User: The target is the Cnidarian restricted protein of Clytia hemisphaerica: ELHANNLLLFIPILSTEWSVQLQFKLLSEHAGGRWCNIMHVTKGQNRDVYGDRVPAIFFDKFNMIISIQSAVNGIISYNVFHTIQYNTEYNMEIHQRYKSGGVYKYSILFDGEEIHSTNNTQARQFYGMEVYISDPWYNACIGLVKNVKITNFL

The starting design is a 68-residue minibinder: PRVKQRVEPGGRTVYEQENIDPPDPAYEALVRELRDAFFEWMALAAAGRSDPAVARRIVELQEKLAAS

Computed backbone of the complex, before any changes:
Amino acid sequence: ELHANNLLLFIPILSTEWSVQLQFKLLSEHAGGRWCNIMHVTKGQNRDVYGDRVPAIFFDKFNMIISIQSAVNGIISYNVFHTIQYNTEYNMEIHQRYKSGGVYKYSILFDGEEIHSTNNTQARQFYGMEVYISDPWYNACIGLVKNVKITNFL
Amino acid sequence: PRVKQRVEPGGRTVYEQENIDPPDPAYEALVRELRDAFFEWMALAAAGRSDPAVARRIVELQEKLAAS
């Protein structure tokens, strides 16, 4: 079950190449504002600098969309939306892997299907990364998360 | 351990947690101590210095976290 302000681990150095995988199921509407958090990997803050979301996963209860954000092409919170339903289990994968010529592929999969990919020409190594499930800035989503896997390709 | 960690071929580090446990203040305190020690180590390195006590503290914290 998701709990706000739940610090899972500290990653001293996060490579330009990484993957995050998790399974989640949202059960009901969260209290308070529009957004709740599922996961947030940050160099320290909510959204102050490039590296504060690598990645961060939010849910908008009014539109029933997951917002998946990461540091891509100089944008602190490069955003991808995906519509979901309550009481449905999803397997989410987020990958950033080297492609060629200094360019990285940033991609997102739901249940094995690539729903988005883009070139990231500004991939960076980040230092001092904190991993939350869920973060201290938003309400936790009402749901379950399991089988979290973070791969750091150093 | 709360979070399993292993190094795989090719030098990658994998962190895994099958079930997400609720917040644990004692565990979180260790994670924050490791973070603080790591930033202290980085500040020393940026100044061209090192401190074996800080390096030992980092290793000790990593070992404690692996056992928790």

Where does it sit?

Expert: The binder's second strand pairs with target N147 to N152 through backbone hydrogen bonds. The following loop reaches target I133, V145, H3 and N6, and a helix covers target L7, F10 and P12, extending toward G128. All structures and binding effects here are computed rather than measured.

User: What does the first trial, R35→M/F39→Y, do to the binder's helix?

Expert: R35 lies against target F10 and forms a salt bridge with E130, while F39 touches target G128. The pair scores above the start and is carried forward. M35 still touches both neighbours without the salt bridge, and Y39 hydrogen-bonds to the G128 backbone. That bond may help, but neither swap is tested alone.

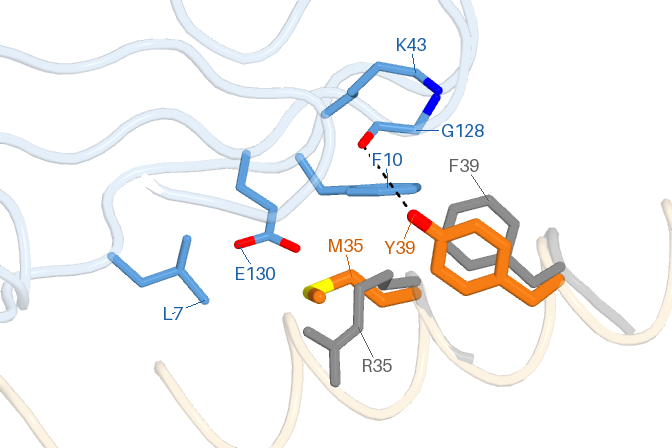
R35→M/F39→Y near target F10, G128 and E130, with old side chains gray, new ones orange and target residues blue. Only one of the repeated predictions is pictured each time, with dashes for its possible hydrogen bonds; a bond that most other predictions lack is treated as absent in the text.

User: What about G11→L in the second strand?

Expert: G11 only grazes target N152 and L154. The swap is predicted to weaken binding greatly. Leucine makes no closer contact, so the contacts leave the loss unexplained; possibly the backbone needs glycine's flexibility here.

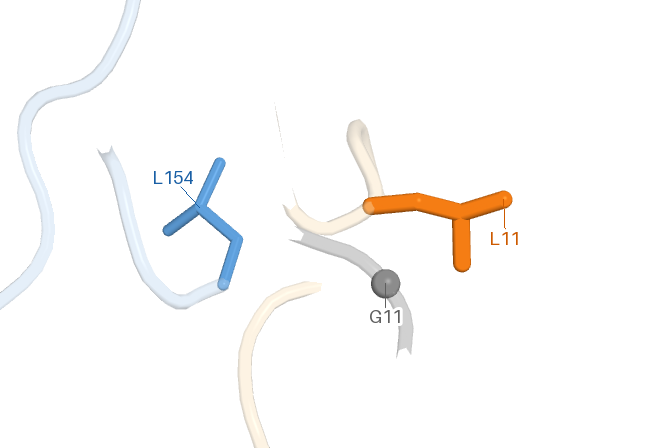
G11→L beside target L154.

User: And G10→W, next door?

Expert: G10 sits in a loop, just brushing target L154. This trial scores far below the best design so far. Tryptophan gains no real contact, and backbone hydrogen bonds from binder Q17 to target N147 and binder D21 to target N6 disappear. A bulky residue may distort the turn into the strand.

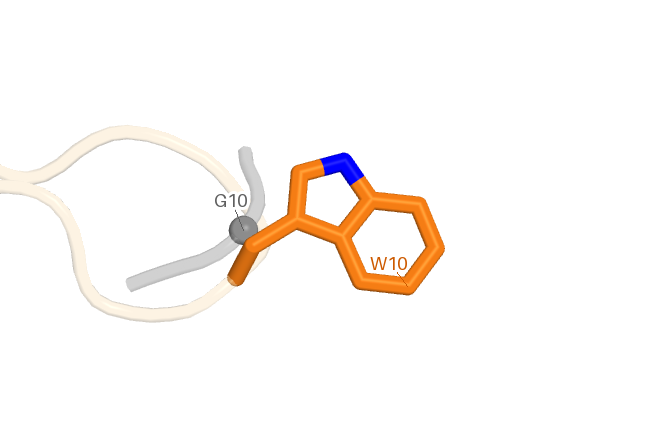
G10→W, with no target residue close enough to draw.

User: How does Y39→E fare?

Expert: Y39 hydrogen-bonds to the backbone of target G128. The modelled interface deteriorates sharply, and the variant cannot be placed reliably. Glutamate lacks the ring shared by phenylalanine and tyrosine, and its charge may be unwelcome near target E130.

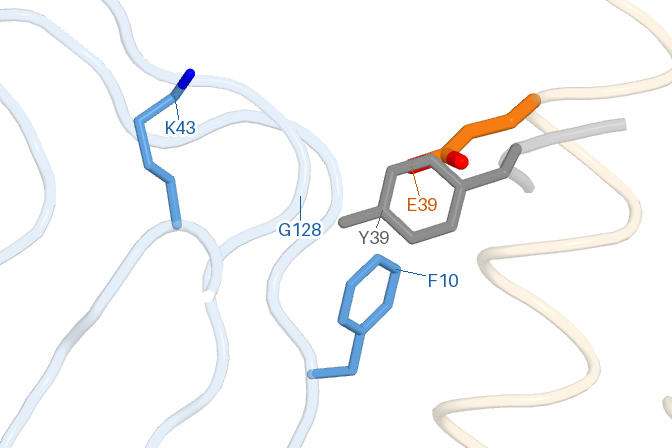
Y39→E laid onto the earlier design's pose, near target F10, K43 and G128.

User: What happens with E18→P/I20→S in the loop after the strand?

Expert: E18 pairs its backbone with target N147, and I20 nestles against target I133, V145 and V148. The variant is far inferior by the score. P18 loses the backbone bond, while S20 trades its hydrophobic contacts for a hydrogen bond to the V145 backbone. Either could hurt, since proline has no amide hydrogen to donate and serine covers little nonpolar surface.

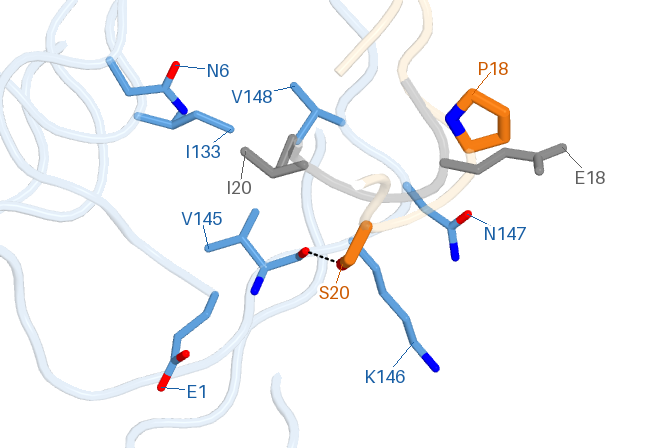
E18→P/I20→S near target I133, V145, N147 and V148.

User: And V31→M/F38→L in the helix?

Expert: V31 touches target L7, and F38 rests on target F10 and P12. Together the swaps are predicted to impair binding severely, and no dependable pose emerges. Methionine may crowd its site, or leucine may cover less than the ring does; the trial cannot separate them.

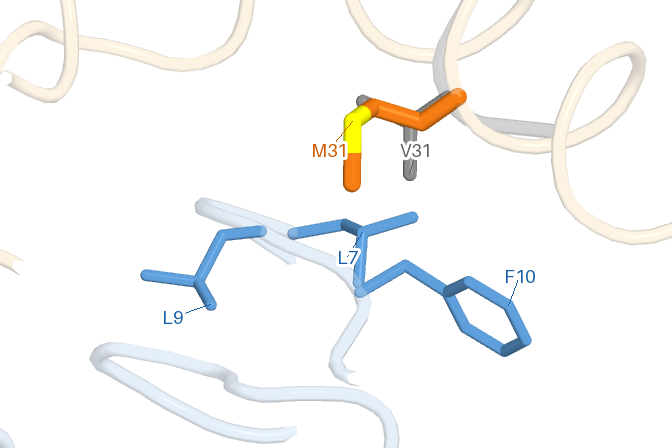
V31→M near target L7, L9 and F10.

User: What does G11→M/R12→M do?

Expert: G11 skims target N152 and L154, while R12 lies across target T151 and F153. The pair scores far below the best design so far, with its placement uncertain. Losing glycine may be enough, as G11→L suggests, though losing arginine's contacts could also matter.

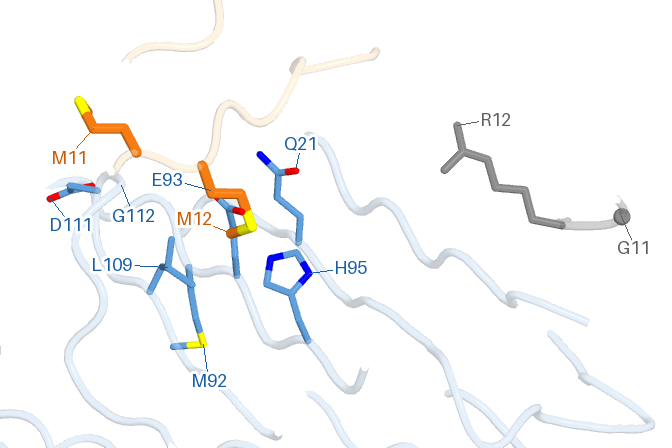
G11→M/R12→M laid onto the earlier design's pose, with target Q21, M92, E93 and H95 among the residues drawn.

User: What about F38→S alone?

Expert: F38 covers target F10 and P12. Serine is predicted to weaken binding greatly. There is no trustworthy pose to inspect, but a small polar side chain probably leaves this hydrophobic patch exposed.

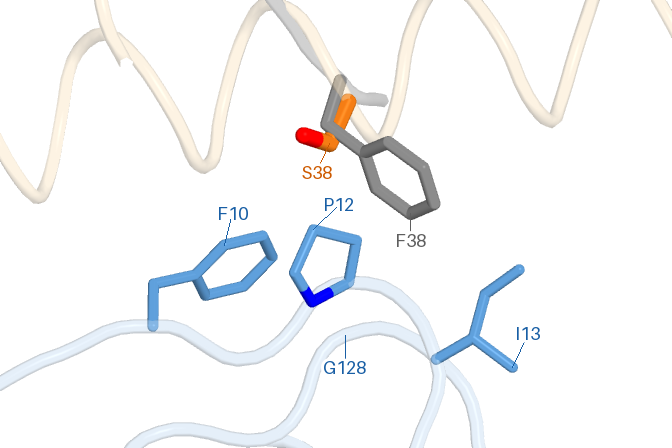
F38→S near target F10, P12, I13 and G128.

User: How does the loop take P22→H?

Expert: P22 leans on target H3. The modelled interface deteriorates badly. H22 finds no stable partner, binder D21 and P23 lose target N6, and binder I20 loses target I133. Hydrogen bonds appear elsewhere, but proline's rigidity seems important for holding this loop in place.

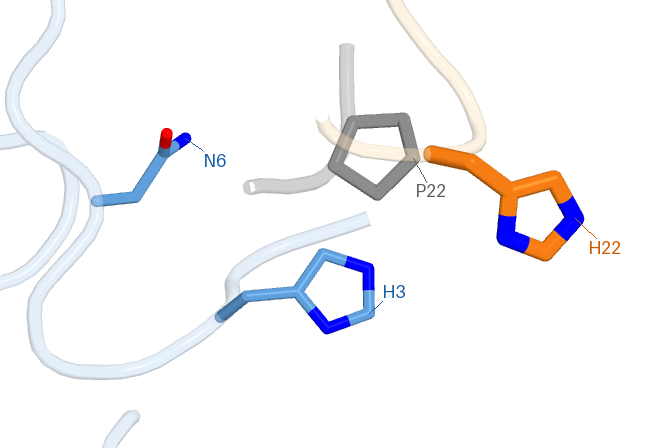
P22→H near target H3 and N6.

User: And I20→M?

Expert: I20 fills the patch formed by target I133, V145 and V148. Methionine is far inferior by the score. It reaches the same residues, but binder D21 and Y27 lose hydrogen bonds to target N6 and L8, and binder P22 leaves target H3. Isoleucine's compact, branched shape may seat the loop in a way that hydrophobicity alone cannot.

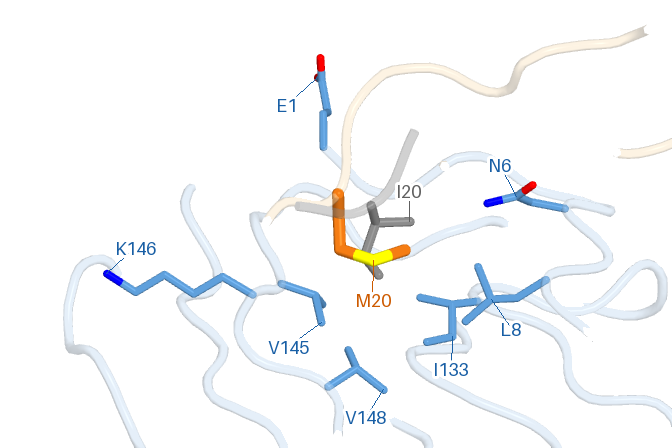
I20→M among target L8, I133, V145 and V148.

User: What comes of Y15→I in the second strand?

Expert: Y15 contacts target L9, I11 and I150, and pairs its backbone with I150. The swap is predicted to impair binding heavily. The binder shifts, leaving I15 against target L154 and backbone-bonded to target N152. The large ring probably helps keep the strands in register.

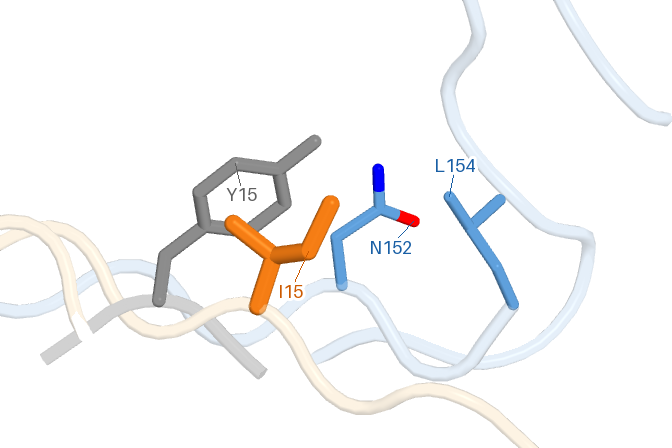
Y15→I near target N152 and L154, with the old binder laid onto the new pose.

User: What about L34→Y in the helix?

Expert: L34 touches target F10. This swap is predicted to strengthen binding, and it joins M35 and Y39 in the best design so far. Y34 reaches both F10 and P12 of the target, and binder I20 picks up target L8. The broader aromatic side chain likely covers the hydrophobic patch more fully, alongside binder F38.

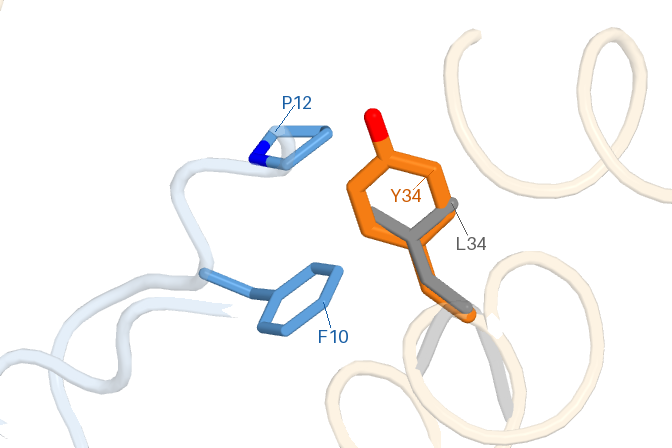
L34→Y beside target F10 and P12.

User: And Q17→A?

Expert: Q17 bonds to target N147 and V148, backbone to backbone. Alanine is superior by the score and is carried forward. Those bonds persist, while binder Y27 stops packing against target L8, so the contacts do not explain the gain. Perhaps a small nonpolar side chain suits this spot better than a long polar one.

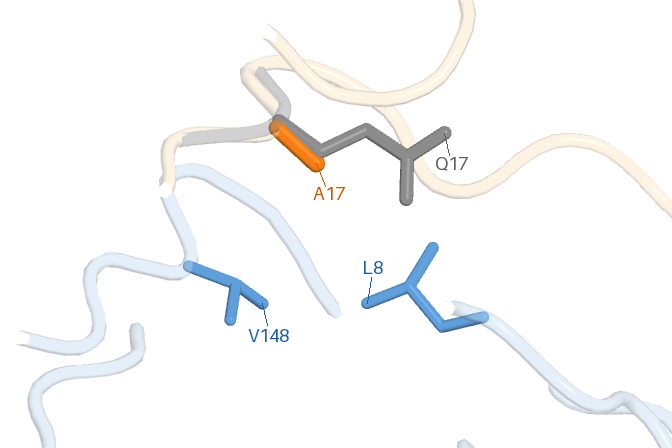
Q17→A near target L8 and V148.

User: What does A17→V do at the same position?

Expert: A17 holds the backbone bonds to target N147 and V148. Valine scores about level, so alanine stays. V17 keeps the bonds and touches target L8, but binder I20 loses target L8 and V148. The gain and losses may cancel.

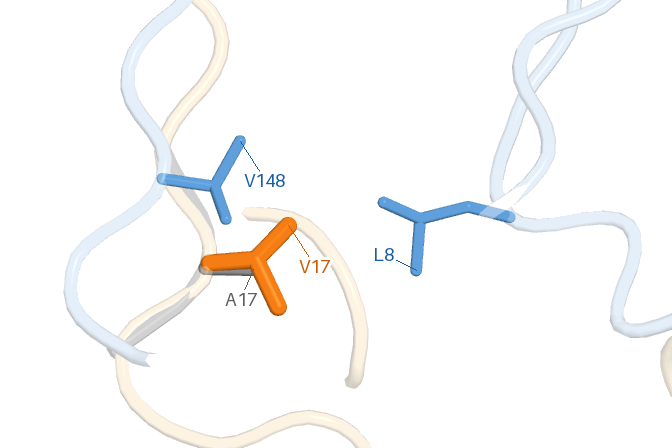
A17→V near target L8 and V148.

User: How about E16→N?

Expert: E16 rests against target K149. Predicted binding is essentially unchanged, and E16 is retained. N16 makes only glancing contact with target V148 and K149, while binder A17 gains target L8. A negative charge here appears dispensable.

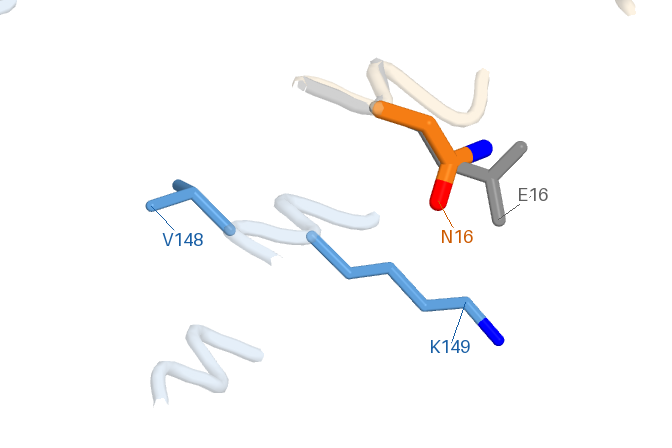
E16→N near target V148 and K149.

User: And the charge reversal E18→K?

Expert: E18 makes a backbone hydrogen bond with target N147. The variant scores on a par with the best design so far and is not adopted. K18 keeps that bond, suggesting that the backbone matters more here than the charge.

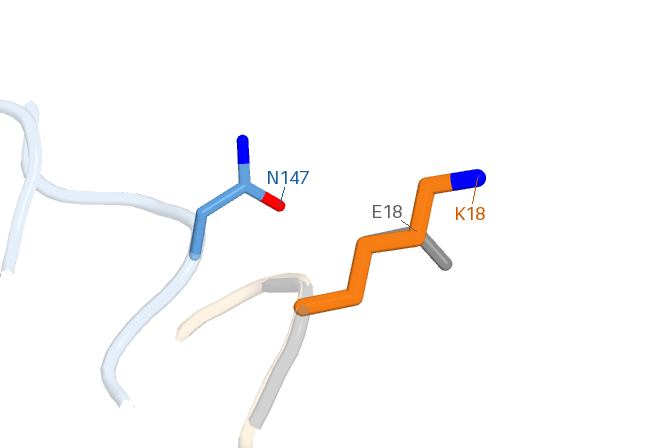
E18→K beside target N147.

User: What happens with R32→V in the helix?

Expert: R32 lies on target L7 and hydrogen-bonds to target Y132. The score hardly moves, so arginine remains. V32 loses the bond and scarcely reaches L7, which suggests these contacts contribute little.

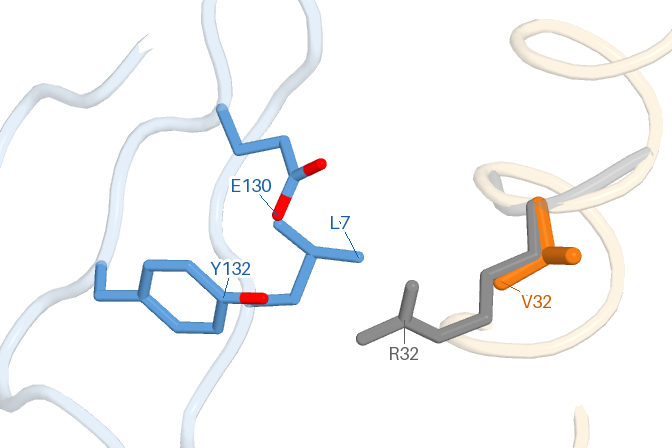
R32→V near target L7, E130 and Y132.

User: What about P22→F?

Expert: P22 sits against target H3. Phenylalanine scores below the best design so far. It only brushes H3, and despite new contacts elsewhere, binder D21 loses its bond to target N6 and binder I20 loses target V148. As with histidine, the loop probably misses proline's constraint.

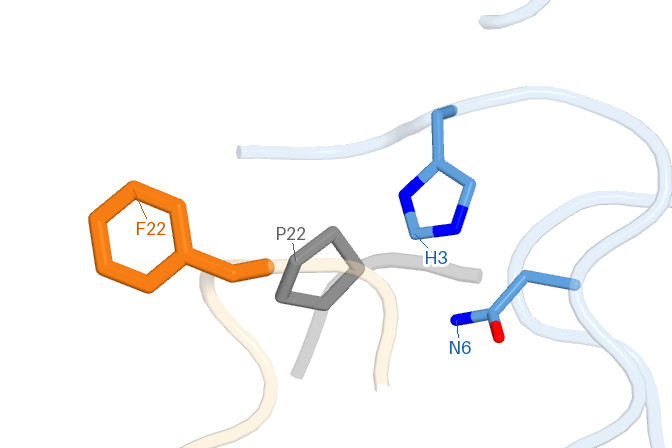
P22→F near target H3 and N6.

User: Which design is best overall?

Expert: The one carrying Q17→A/L34→Y/R35→M/F39→Y, which scores far above the start and has a confidently predicted interface.

Its sequence is: PRVKQRVEPGGRTVYEAENIDPPDPAYEALVREYMDAFYEWMALAAAGRSDPAVARRIVELQEKLAAS

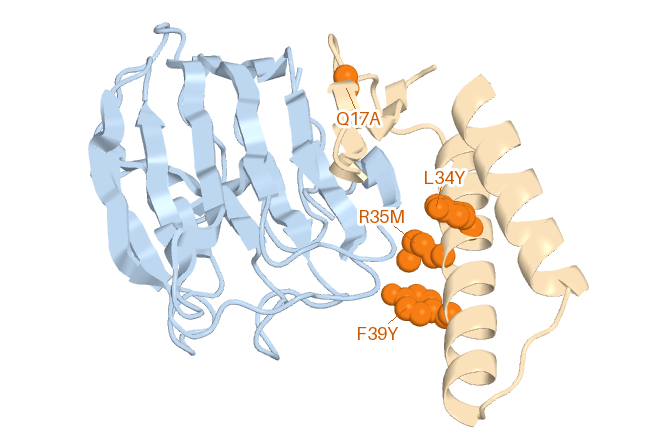
The whole final complex, with the target pale blue, the binder pale orange and side chains that differ from the start as orange spheres.

User: What does this target want from a binder?

Expert: The predictions favor a strand paired with target N147 to N152, with binder Y15 laying its ring on target L9, I11 and I150, and a small nonpolar residue at binder position 17. In the following loop, they favor branched I20 against target I133, V145 and V148, and rigid P22 beside target H3.

On the binder's helix, they favor aromatic Y34 and F38 over target F10 and P12. Binder M35 and Y39 are favored as a pair, with the tyrosine bonding to the backbone of target G128.

Binder positions 16, 18 and 32 tolerate the single swaps tried. The predictions argue against bulky replacements for binder G10 and G11, serine at 38, glutamate at 39, and the replacements tried for Y15, I20 and P22, even hydrophobic ones.